Antibody Fv substitutions against Elsinoe L-rhamnose mutarotase

The target was L-rhamnose mutarotase from Elsinoe: MSSPKRVCQIVRLKPETFAEYKKIHDEIWPEVLEAIKTVNIGDYSIFLDERDHTLIGVFKYFGNDFDGDMAKFRQNPSMQKWWKITDDMQDTLVKGSTGSTDEKGWWVNLPELFRLE

The starting heavy chain (HC) and light chain (LC), each numbered sequentially, were: VH: EVQLQESGPSLVKPSQTLSLTCSVTGDSVTSSGWSWIRKFPGNKLEYMGYILPSGLTNYHPSLKSRISITRDTSKNQHYLQLSSVTTEDTATYYCANLSPDYWGEGTLVTVSA VL: DIVLTQSPATLSVTPGDSVSLSCRASQSVLLFLHWYQQKSHESPRLLIKYASESLSGIPSRFSGSGSGTDFTLSINSVETEDFGMYFCQQGYDLPLTFGGGTKLEIK

Computed backbone of the complex, before any changes:
């Protein structure tokens, strides 16, 4: 079995929303957790670099069709309701993106430079 | 240049509902979050709660059963309702943005029989 | 709730003095700590955000430092318009809370 794809991605947090952002993830909706699992995402962490308010998302993808699964994810109604809330707490680095449902993306994917299994 | 102005009664009787309006002028801030903060006699500040652009609200736990923050985007206003007031709710009430770095002038509300 | 303890409660100074105001959090708030000034009959004014970030329109004599639980607002060469109340506020955890304030008054 090949190692799962690892994704690292960033977006800026509107820092005045940090306490709410932390709370909503502490109380994450069950249907959001289910949607994430359904598209073969696991081992998901979000980190904060508080110096410039960068959110750093890291997860593993266990599926066979990343682009296809991400297209399904963007169309999930529970995710769309969730992102309407969380997109308003964030500033995207993706030029011209209108939100997490935009095919241009919302978080910027970063290249993996090193891995130790 | 964003300006915030509170309006409403200066005297409210115990057990009644305190209702305050915050009028926003100088720019459209319908895409921003809005807060209410109060200052008690003795200079104690309390962050009462806020409403986000998404409509999500958060309230101080001690107020959760009595507080409502709402908005009317067509009037560029947001509102505070605090029910079942007591004399302990006597304070100067400020509306503000979420940070908060824009504050209204404040309005003193006295709760007295 | 995160408790912010400000000290001293009152600080009496002569214009021209340099002073430091302390804010101590009951648990780490990382850098999510802000300082406000409130003069008599005025609304609070944000002086310093995120522990040490300056703002346009705030005199450079105001500076902030610290992280985690221990924070300091410094005023270099106090001017007569600086007398009033100073509050810290944490933006780390809900409910958002303010410190009890420090009164800066003329000696």
């Amino acid at each position: 079995m090949s190692s799962p794809k690892r994704v690292c991605q960033i977006v800026r947090l509107k820092p005045e929303t940090f306490a709410e952002y932390k709370k909503i993830h502490d109380e994450i909706w069950p249907e959001v957790l289910e949607a994430i699992k359904t598209v073969n995402i696991g081992d998901y962490s979000i980190f904060l670099d508080e110096r410039d308010h960068t959110l750093i998302g890291v997860f593993k993808y266990f599926g066979n069709d990343f682009d296809g699964d991400m297209a399904k994810f963007r169309q999930n109604p529970s995710m769309q309701k969730w992102w309407k809330i969380t997109d308003d707490m964030q500033d995207t680095l993706v030029k011209g993106s209108t939100g997490s449902t935009d095919e241009k993306g919302w978080w910027v994917n970063l290249p993996e430079l090193f891995r130790l299994e | 240049e964003v300006q915030l102005q509170e309006s409403g009664p200066s005297l409210v009787k115990p057990s009644q509902t305190l209702s305050l309006t915050c009028s926003v002028t100088g720019d459209s801030v319908t895409s921003s979050g809005w807060s209410w903060i109060r200052k008690f006699p003795g200079n104690k500040l309390e962050y009462m709660g806020y409403i986000l652009p998404s409509g999500l609200t958060n309230y101080h736990p001690s107020l959760k059963s009595r507080i409502s923050i709402t908005r009317d985007t067509s009037k560029n206003q947001h509102y505070l309702q605090l029910s079942s007031v007591t004399t302990e709710d006597t304070a100067t009430y400020y509306c503000a943005n979420l940070s908060p770095d824009y504050w209204g002038e404040g309005t003193l509300v006295t709760v007295s029989a | 709730d995160i408790v912010l303890t400000q000290s001293p409660a009152t600080l009496s100074v002569t214009p021209g003095d340099s002073v430091s105001l302390s804010c101590r959090a009951s648990q780490s708030v990382l850098l999510f700590l802000h300082w406000y000034q409130q003069k008599s009959h005025e609304s609070p004014r944000l002086l310093i955000k995120y522990a040490s970030e300056s703002l346009s329109g705030i005199p450079s004599r105001f500076s902030g430092s610290g992280s985690g639980t221990d924070f300091t607002l410094s005023i270099n060469s106090v001017e007569t318009e600086d007398f009033g109340m100073y509050f810290c506020q944490q933006g780390y955890d809900l409910p958002l809370t303010f410190g009890g304030g420090t009164k800066l008054e003329i000696k």

All structures and binding effects described here were computed, not measured.

The first mutant put lysine in place of HC Leu52 and tryptophan in place of HC Ser54, for a large predicted loss against the starting design. Leu52 had grazed target Glu20 and Met89, and Ser54 had rested against target Ile85. The mutant could not be placed reliably on the target, so there were no new contacts to explain the loss or assign it to either substitution.

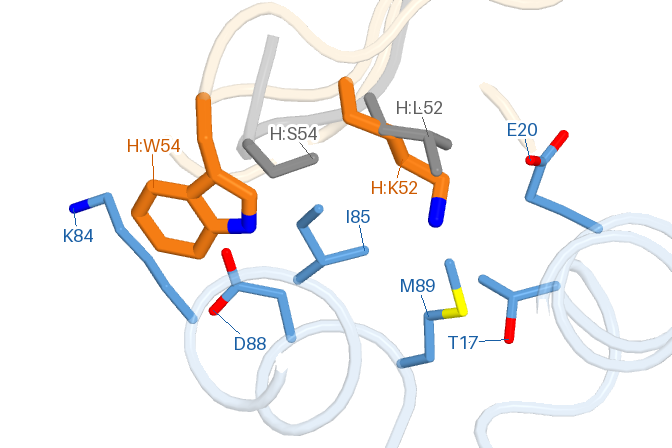
HC Lys52 and Trp54 overlaid on the earlier pose near target Glu20, Ile85 and Met89, with old side chains gray, new ones orange and target residues blue. The close-ups each come from a single predicted structure, whose polar contacts are dashed; only those that persist from model to model count as bonds in the text.

Methionine in place of LC Leu94 was predicted to weaken binding greatly. Leucine had lain against target Ala19, Glu20 and Lys23, whereas methionine kept only Ala19 and Lys23. The branched leucine may have fitted this helical surface better. A new hydrogen bond from HC Asn58 to target Glu20 and added packing of LC Asp93 against target Lys22 did not compensate.

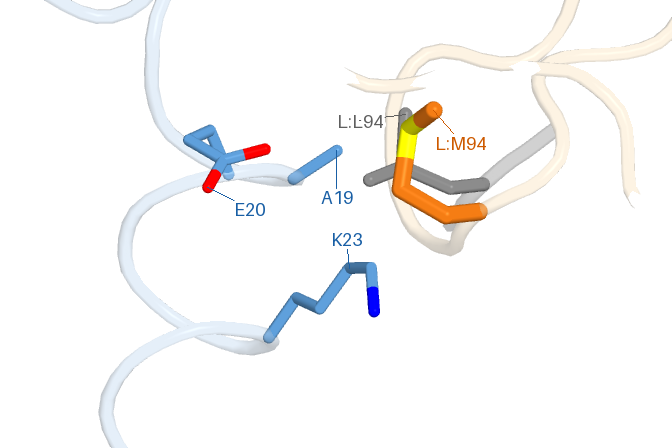
Methionine in place of LC Leu94, with target Ala19, Glu20 and Lys23.

With serine in place of HC Leu56, the predicted effect was strongly negative. Leucine had packed against target Glu20, while serine only brushed target Ile85. A glutamate offers nonpolar carbons behind its charged tip, and serine was probably too short to cover them.

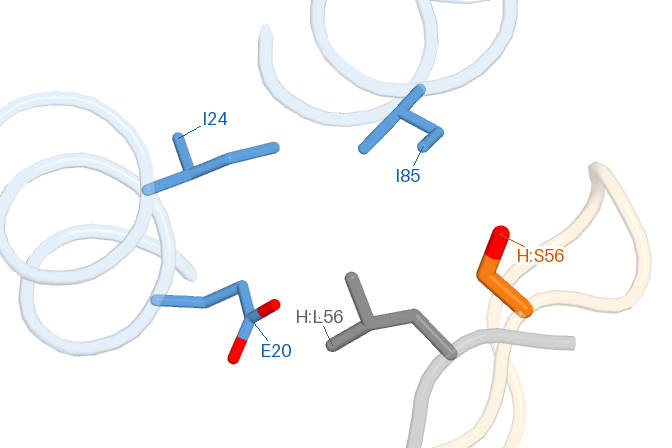
Serine in place of HC Leu56, with target Glu20, Ile24 and Ile85.

Arginine in place of HC Ser54, together with asparagine in place of HC Leu56, was predicted to be very damaging. Arginine exchanged the contact with target Ile85 for packing against Lys84 and Asp88, and its backbone hydrogen-bonded to Asp88. Asparagine, like serine before it, gave up the packing against target Glu20. That shared loss suggested a cause, although the arginine may also have contributed.

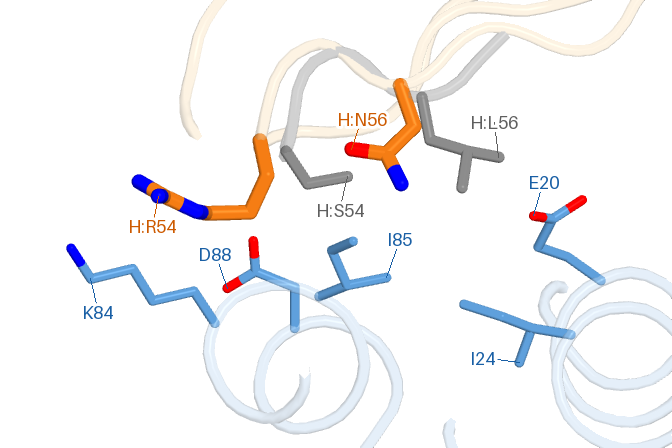
HC Arg54 and Asn56 in place of serine and leucine, with target Glu20, Lys84, Ile85 and Asp88.

The next mutant had tryptophan in place of HC Leu52 and tyrosine in place of HC Asn58, and gave a predicted loss. Tryptophan turned marginal contacts into packing against target Thr17, Glu20 and Met89, while tyrosine, like asparagine, only skimmed Glu20. HC Leu56, however, lost its packing against that glutamate, so the bulky rings may have gained surface at a neighbor's expense.

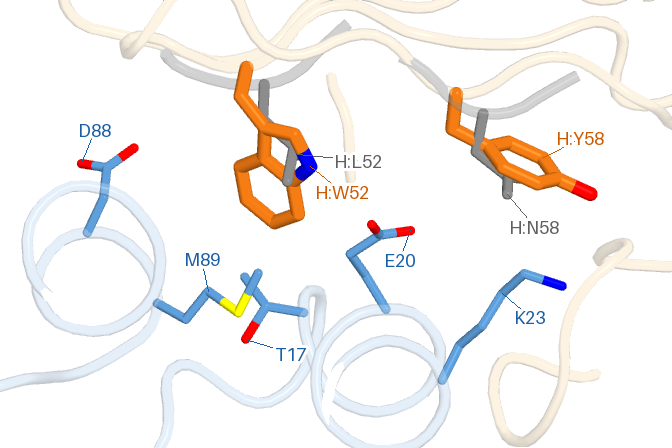
HC Trp52 and Tyr58 in place of leucine and asparagine, with target Thr17, Glu20, Lys23 and Met89.

Pairing asparagine in place of HC Ser54 with isoleucine in place of LC Leu31 brought a large predicted loss. Ser54 had touched target Ile85, and Leu31 had met target Glu50 through packing and a hydrogen bond from its own backbone. No dependable model of the complex emerged, which left the cost of these modest changes unexplained.

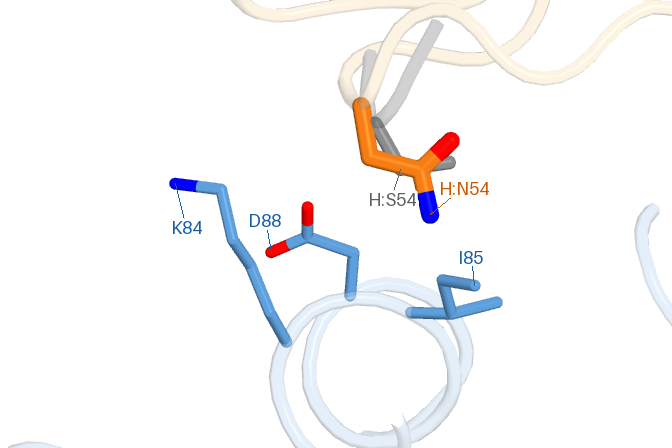
Asparagine in place of HC Ser54, overlaid on the earlier pose with target Lys84, Ile85 and Asp88.

Lysine in place of HC Pro53 and glycine in place of HC Pro100 were together predicted to strengthen binding. Pro53 had scarcely reached target Asp88, and lysine sat near target Lys14, a normally unfavorable pairing of like charges. Position 100 made no lasting target contact before or after, but its neighbor HC Ser99 now packed against target Glu16. Removing the rigid prolines may have let CDR-H2 and CDR-H3 settle closer, though neither substitution could be credited alone. Both were carried forward in the new running best.

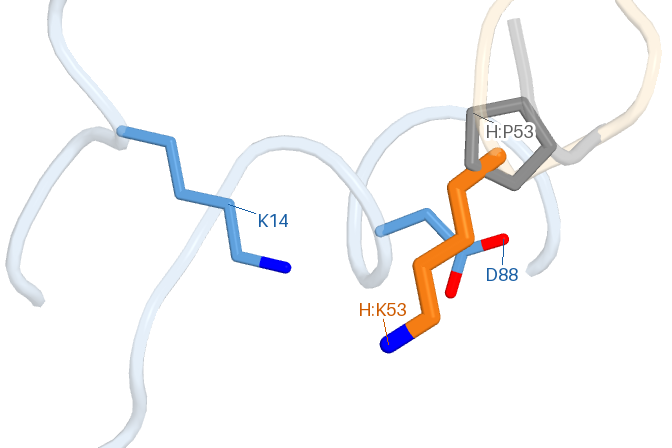
Lysine in place of HC Pro53, with target Lys14 and Asp88.

On that background, histidine in place of HC Ser54 and phenylalanine in place of LC Leu31 had a negative predicted effect. In the running best, Ser54 lay against target Asp88 and hydrogen-bonded to it through its backbone, and histidine kept only the packing. Phenylalanine leaned on target Glu50 as leucine had. The missing bond may have mattered, even though HC Ser32 gained packing and a hydrogen bond with target Glu16.

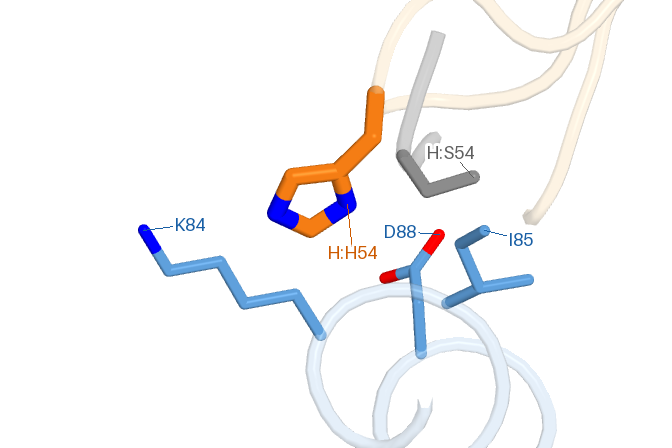
Histidine in place of HC Ser54, with target Lys84, Ile85 and Asp88.

Alanine in place of both HC Tyr50 and LC Phe32 was predicted to be severely damaging. Tyrosine had hydrogen-bonded to target Glu20, and phenylalanine had covered the hydrophobic target residues Phe18 and Leu48. The mutant's position on the target was uncertain. A methyl group could presumably do neither job, but the share of each ring was not resolved.

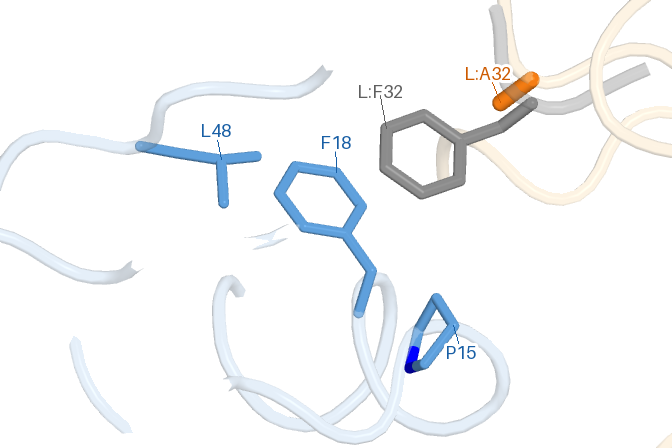
Alanine in place of LC Phe32, overlaid on the earlier pose with target Pro15, Phe18 and Leu48.

Histidine in place of HC Leu98 was predicted to weaken binding. Both residues packed against target Glu16 from CDR-H3, and histidine added a hydrogen bond to its backbone. The contacts alone therefore did not explain the loss. Possibly, taking the polar ring out of water cost more than the bond returned.

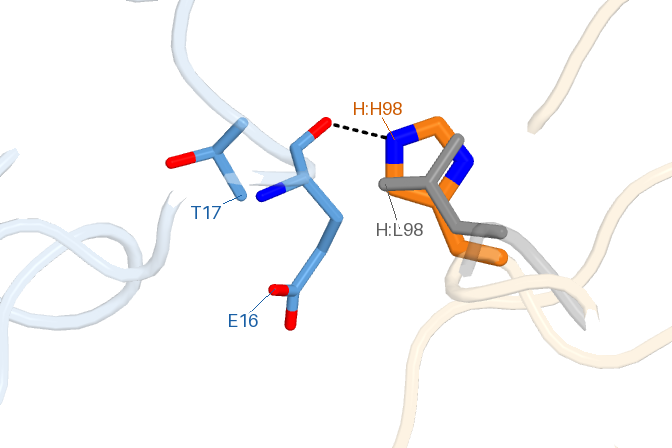
Histidine in place of HC Leu98, with target Glu16 and Thr17.

Serine in place of LC Leu31 gave a predicted gain. In the running best, leucine had only packed against target Glu50, whereas serine hydrogen-bonded to it through both backbone and side chain. A small hydroxyl donor probably suited this acidic loop residue better than a hydrocarbon did. Elsewhere, LC Phe32 reached target His53, HC Ser32 met target Glu16, and the backbone of HC Lys53 bonded to target Asp88. This mutant became the running best.

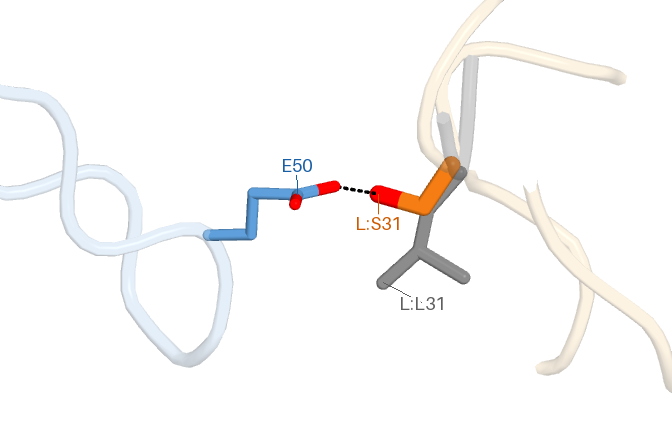
Serine in place of LC Leu31, with target Glu50.

Histidine in place of HC Leu98 was then tried with LC Ser31 present, and the predicted effect was again negative. Histidine once more kept the packing against target Glu16 and bonded to its backbone. HC Leu52 gained contact with target Glu20, but HC Ser32, Lys53 and Leu56 lost their contacts with target Glu16, Asp88 and Ile85, respectively. The repeat supported a preference for leucine here.

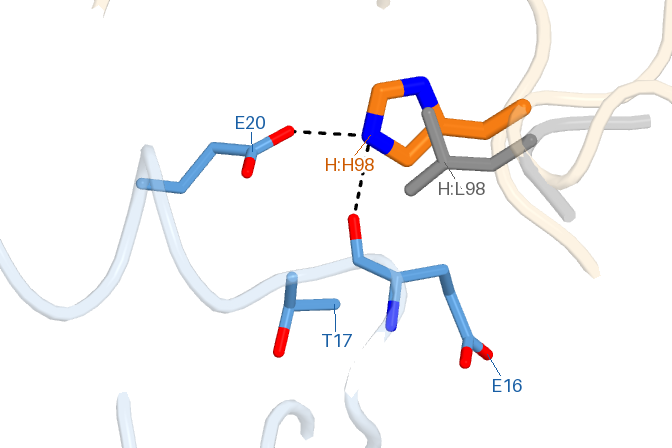
Histidine in place of HC Leu98, with target Glu16, Thr17 and Glu20.

Arginine in place of LC Leu94 was predicted to be damaging. It retained leucine's packing against target Ala19, Glu20 and Lys23 and formed a salt bridge with Glu20, but also brought its positive charge close to Lys23. Backbone hydrogen bonds from HC Lys53 and Ser54 to target Asp88, and from LC Tyr92 to target Lys22, disappeared. Repulsion and these losses plausibly outweighed the salt bridge.

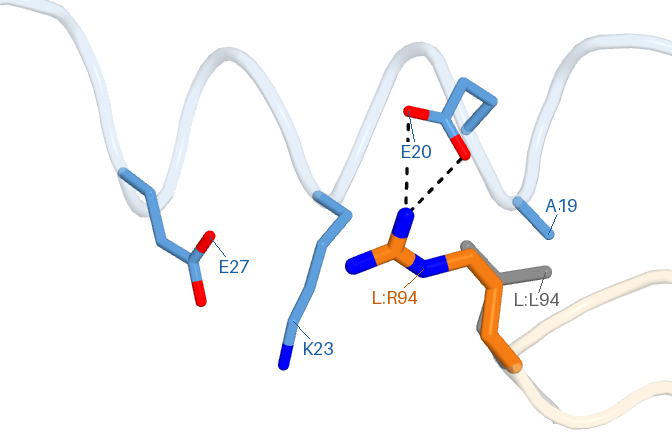
Arginine in place of LC Leu94, with target Ala19, Glu20, Lys23 and Glu27.

Glycine in place of HC Ser31 was predicted to be tolerated, leaving binding about the same. Neither residue held steady contact with the target, which probably explained the indifference. The backbone bond from HC Lys53 to target Asp88 was lost without evident cost. The running best was retained.

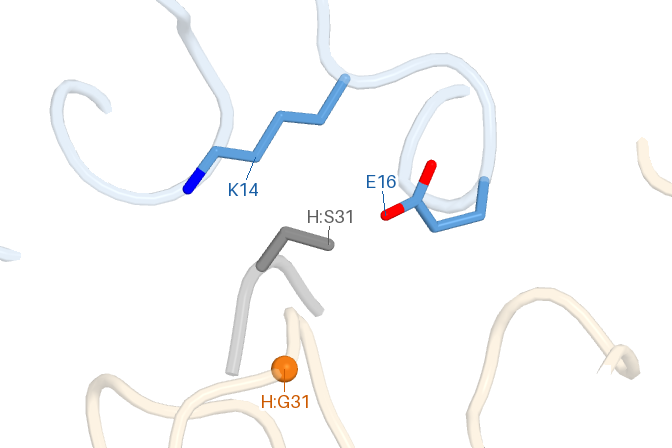
Glycine in place of HC Ser31, with target Lys14 and Glu16.

For threonine in place of HC Ser32 with asparagine in place of LC Leu94, the predicted effect was about neutral. Threonine kept serine's packing against target Glu16, added a hydrogen bond to it and reached target Lys14. Asparagine made only faint contact with target Ala19, Glu20 and Lys23, which leucine had covered. HC Leu52 and Asn58 gained contacts with target Glu20, while HC Lys53 and Ser54 lost their bonds to target Asp88. Gains and losses may have cancelled, and neither substitution was kept.

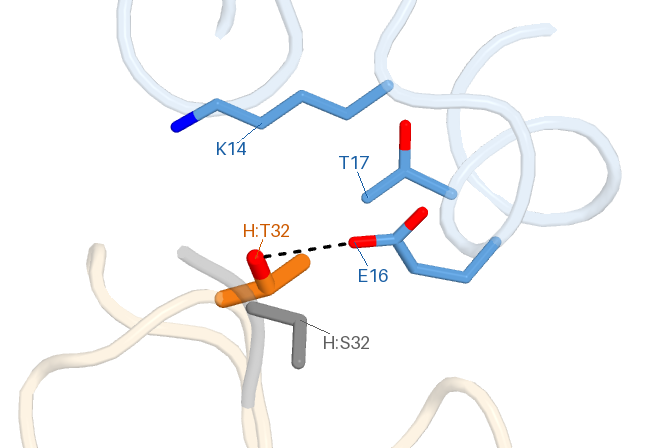
Threonine in place of HC Ser32, with target Lys14, Glu16 and Thr17.

The best design overall carried HC Lys53, HC Gly100 and LC Ser31, with a confidently modelled interface and a large predicted gain over the start: VH: EVQLQESGPSLVKPSQTLSLTCSVTGDSVTSSGWSWIRKFPGNKLEYMGYILKSGLTNYHPSLKSRISITRDTSKNQHYLQLSSVTTEDTATYYCANLSGDYWGEGTLVTVSA VL: DIVLTQSPATLSVTPGDSVSLSCRASQSVLSFLHWYQQKSHESPRLLIKYASESLSGIPSRFSGSGSGTDFTLSINSVETEDFGMYFCQQGYDLPLTFGGGTKLEIK

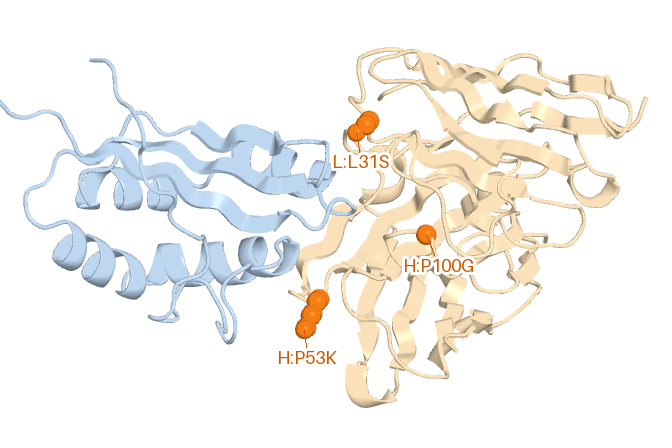
The whole final complex, with the target pale blue, the binder pale orange and side chains that differ from the start as orange spheres.

Against this target, the predictions favored a small hydrogen-bond donor at LC 31 facing target Glu50, and leucines at HC 56, HC 98 and LC 94 lying along target Glu16, Ala19, Glu20 and Lys23. They favored keeping the aromatic pair of HC Tyr50, bonded to target Glu20, and LC Phe32, over target Pro15, Phe18, Leu48 and His53. They also favored replacing the prolines at HC 53 and 100 together. Serine remained the safest choice at HC 54 beside target Asp88, although its alternatives were only tried in double mutants. LC Tyr50 against target Pro15 and His53, LC Tyr92 against target Phe18 and Lys22, and the salt bridge from LC Asp93 to Lys22 also supported the modelled interface but were never varied.

The predictions argued against short polar residues at HC 56, histidine at HC 98, methionine or arginine at LC 94, and bulky rings at HC 52 and 58 together. Even on this highly charged surface, an extra hydrogen bond or salt bridge did not by itself bring a predicted gain.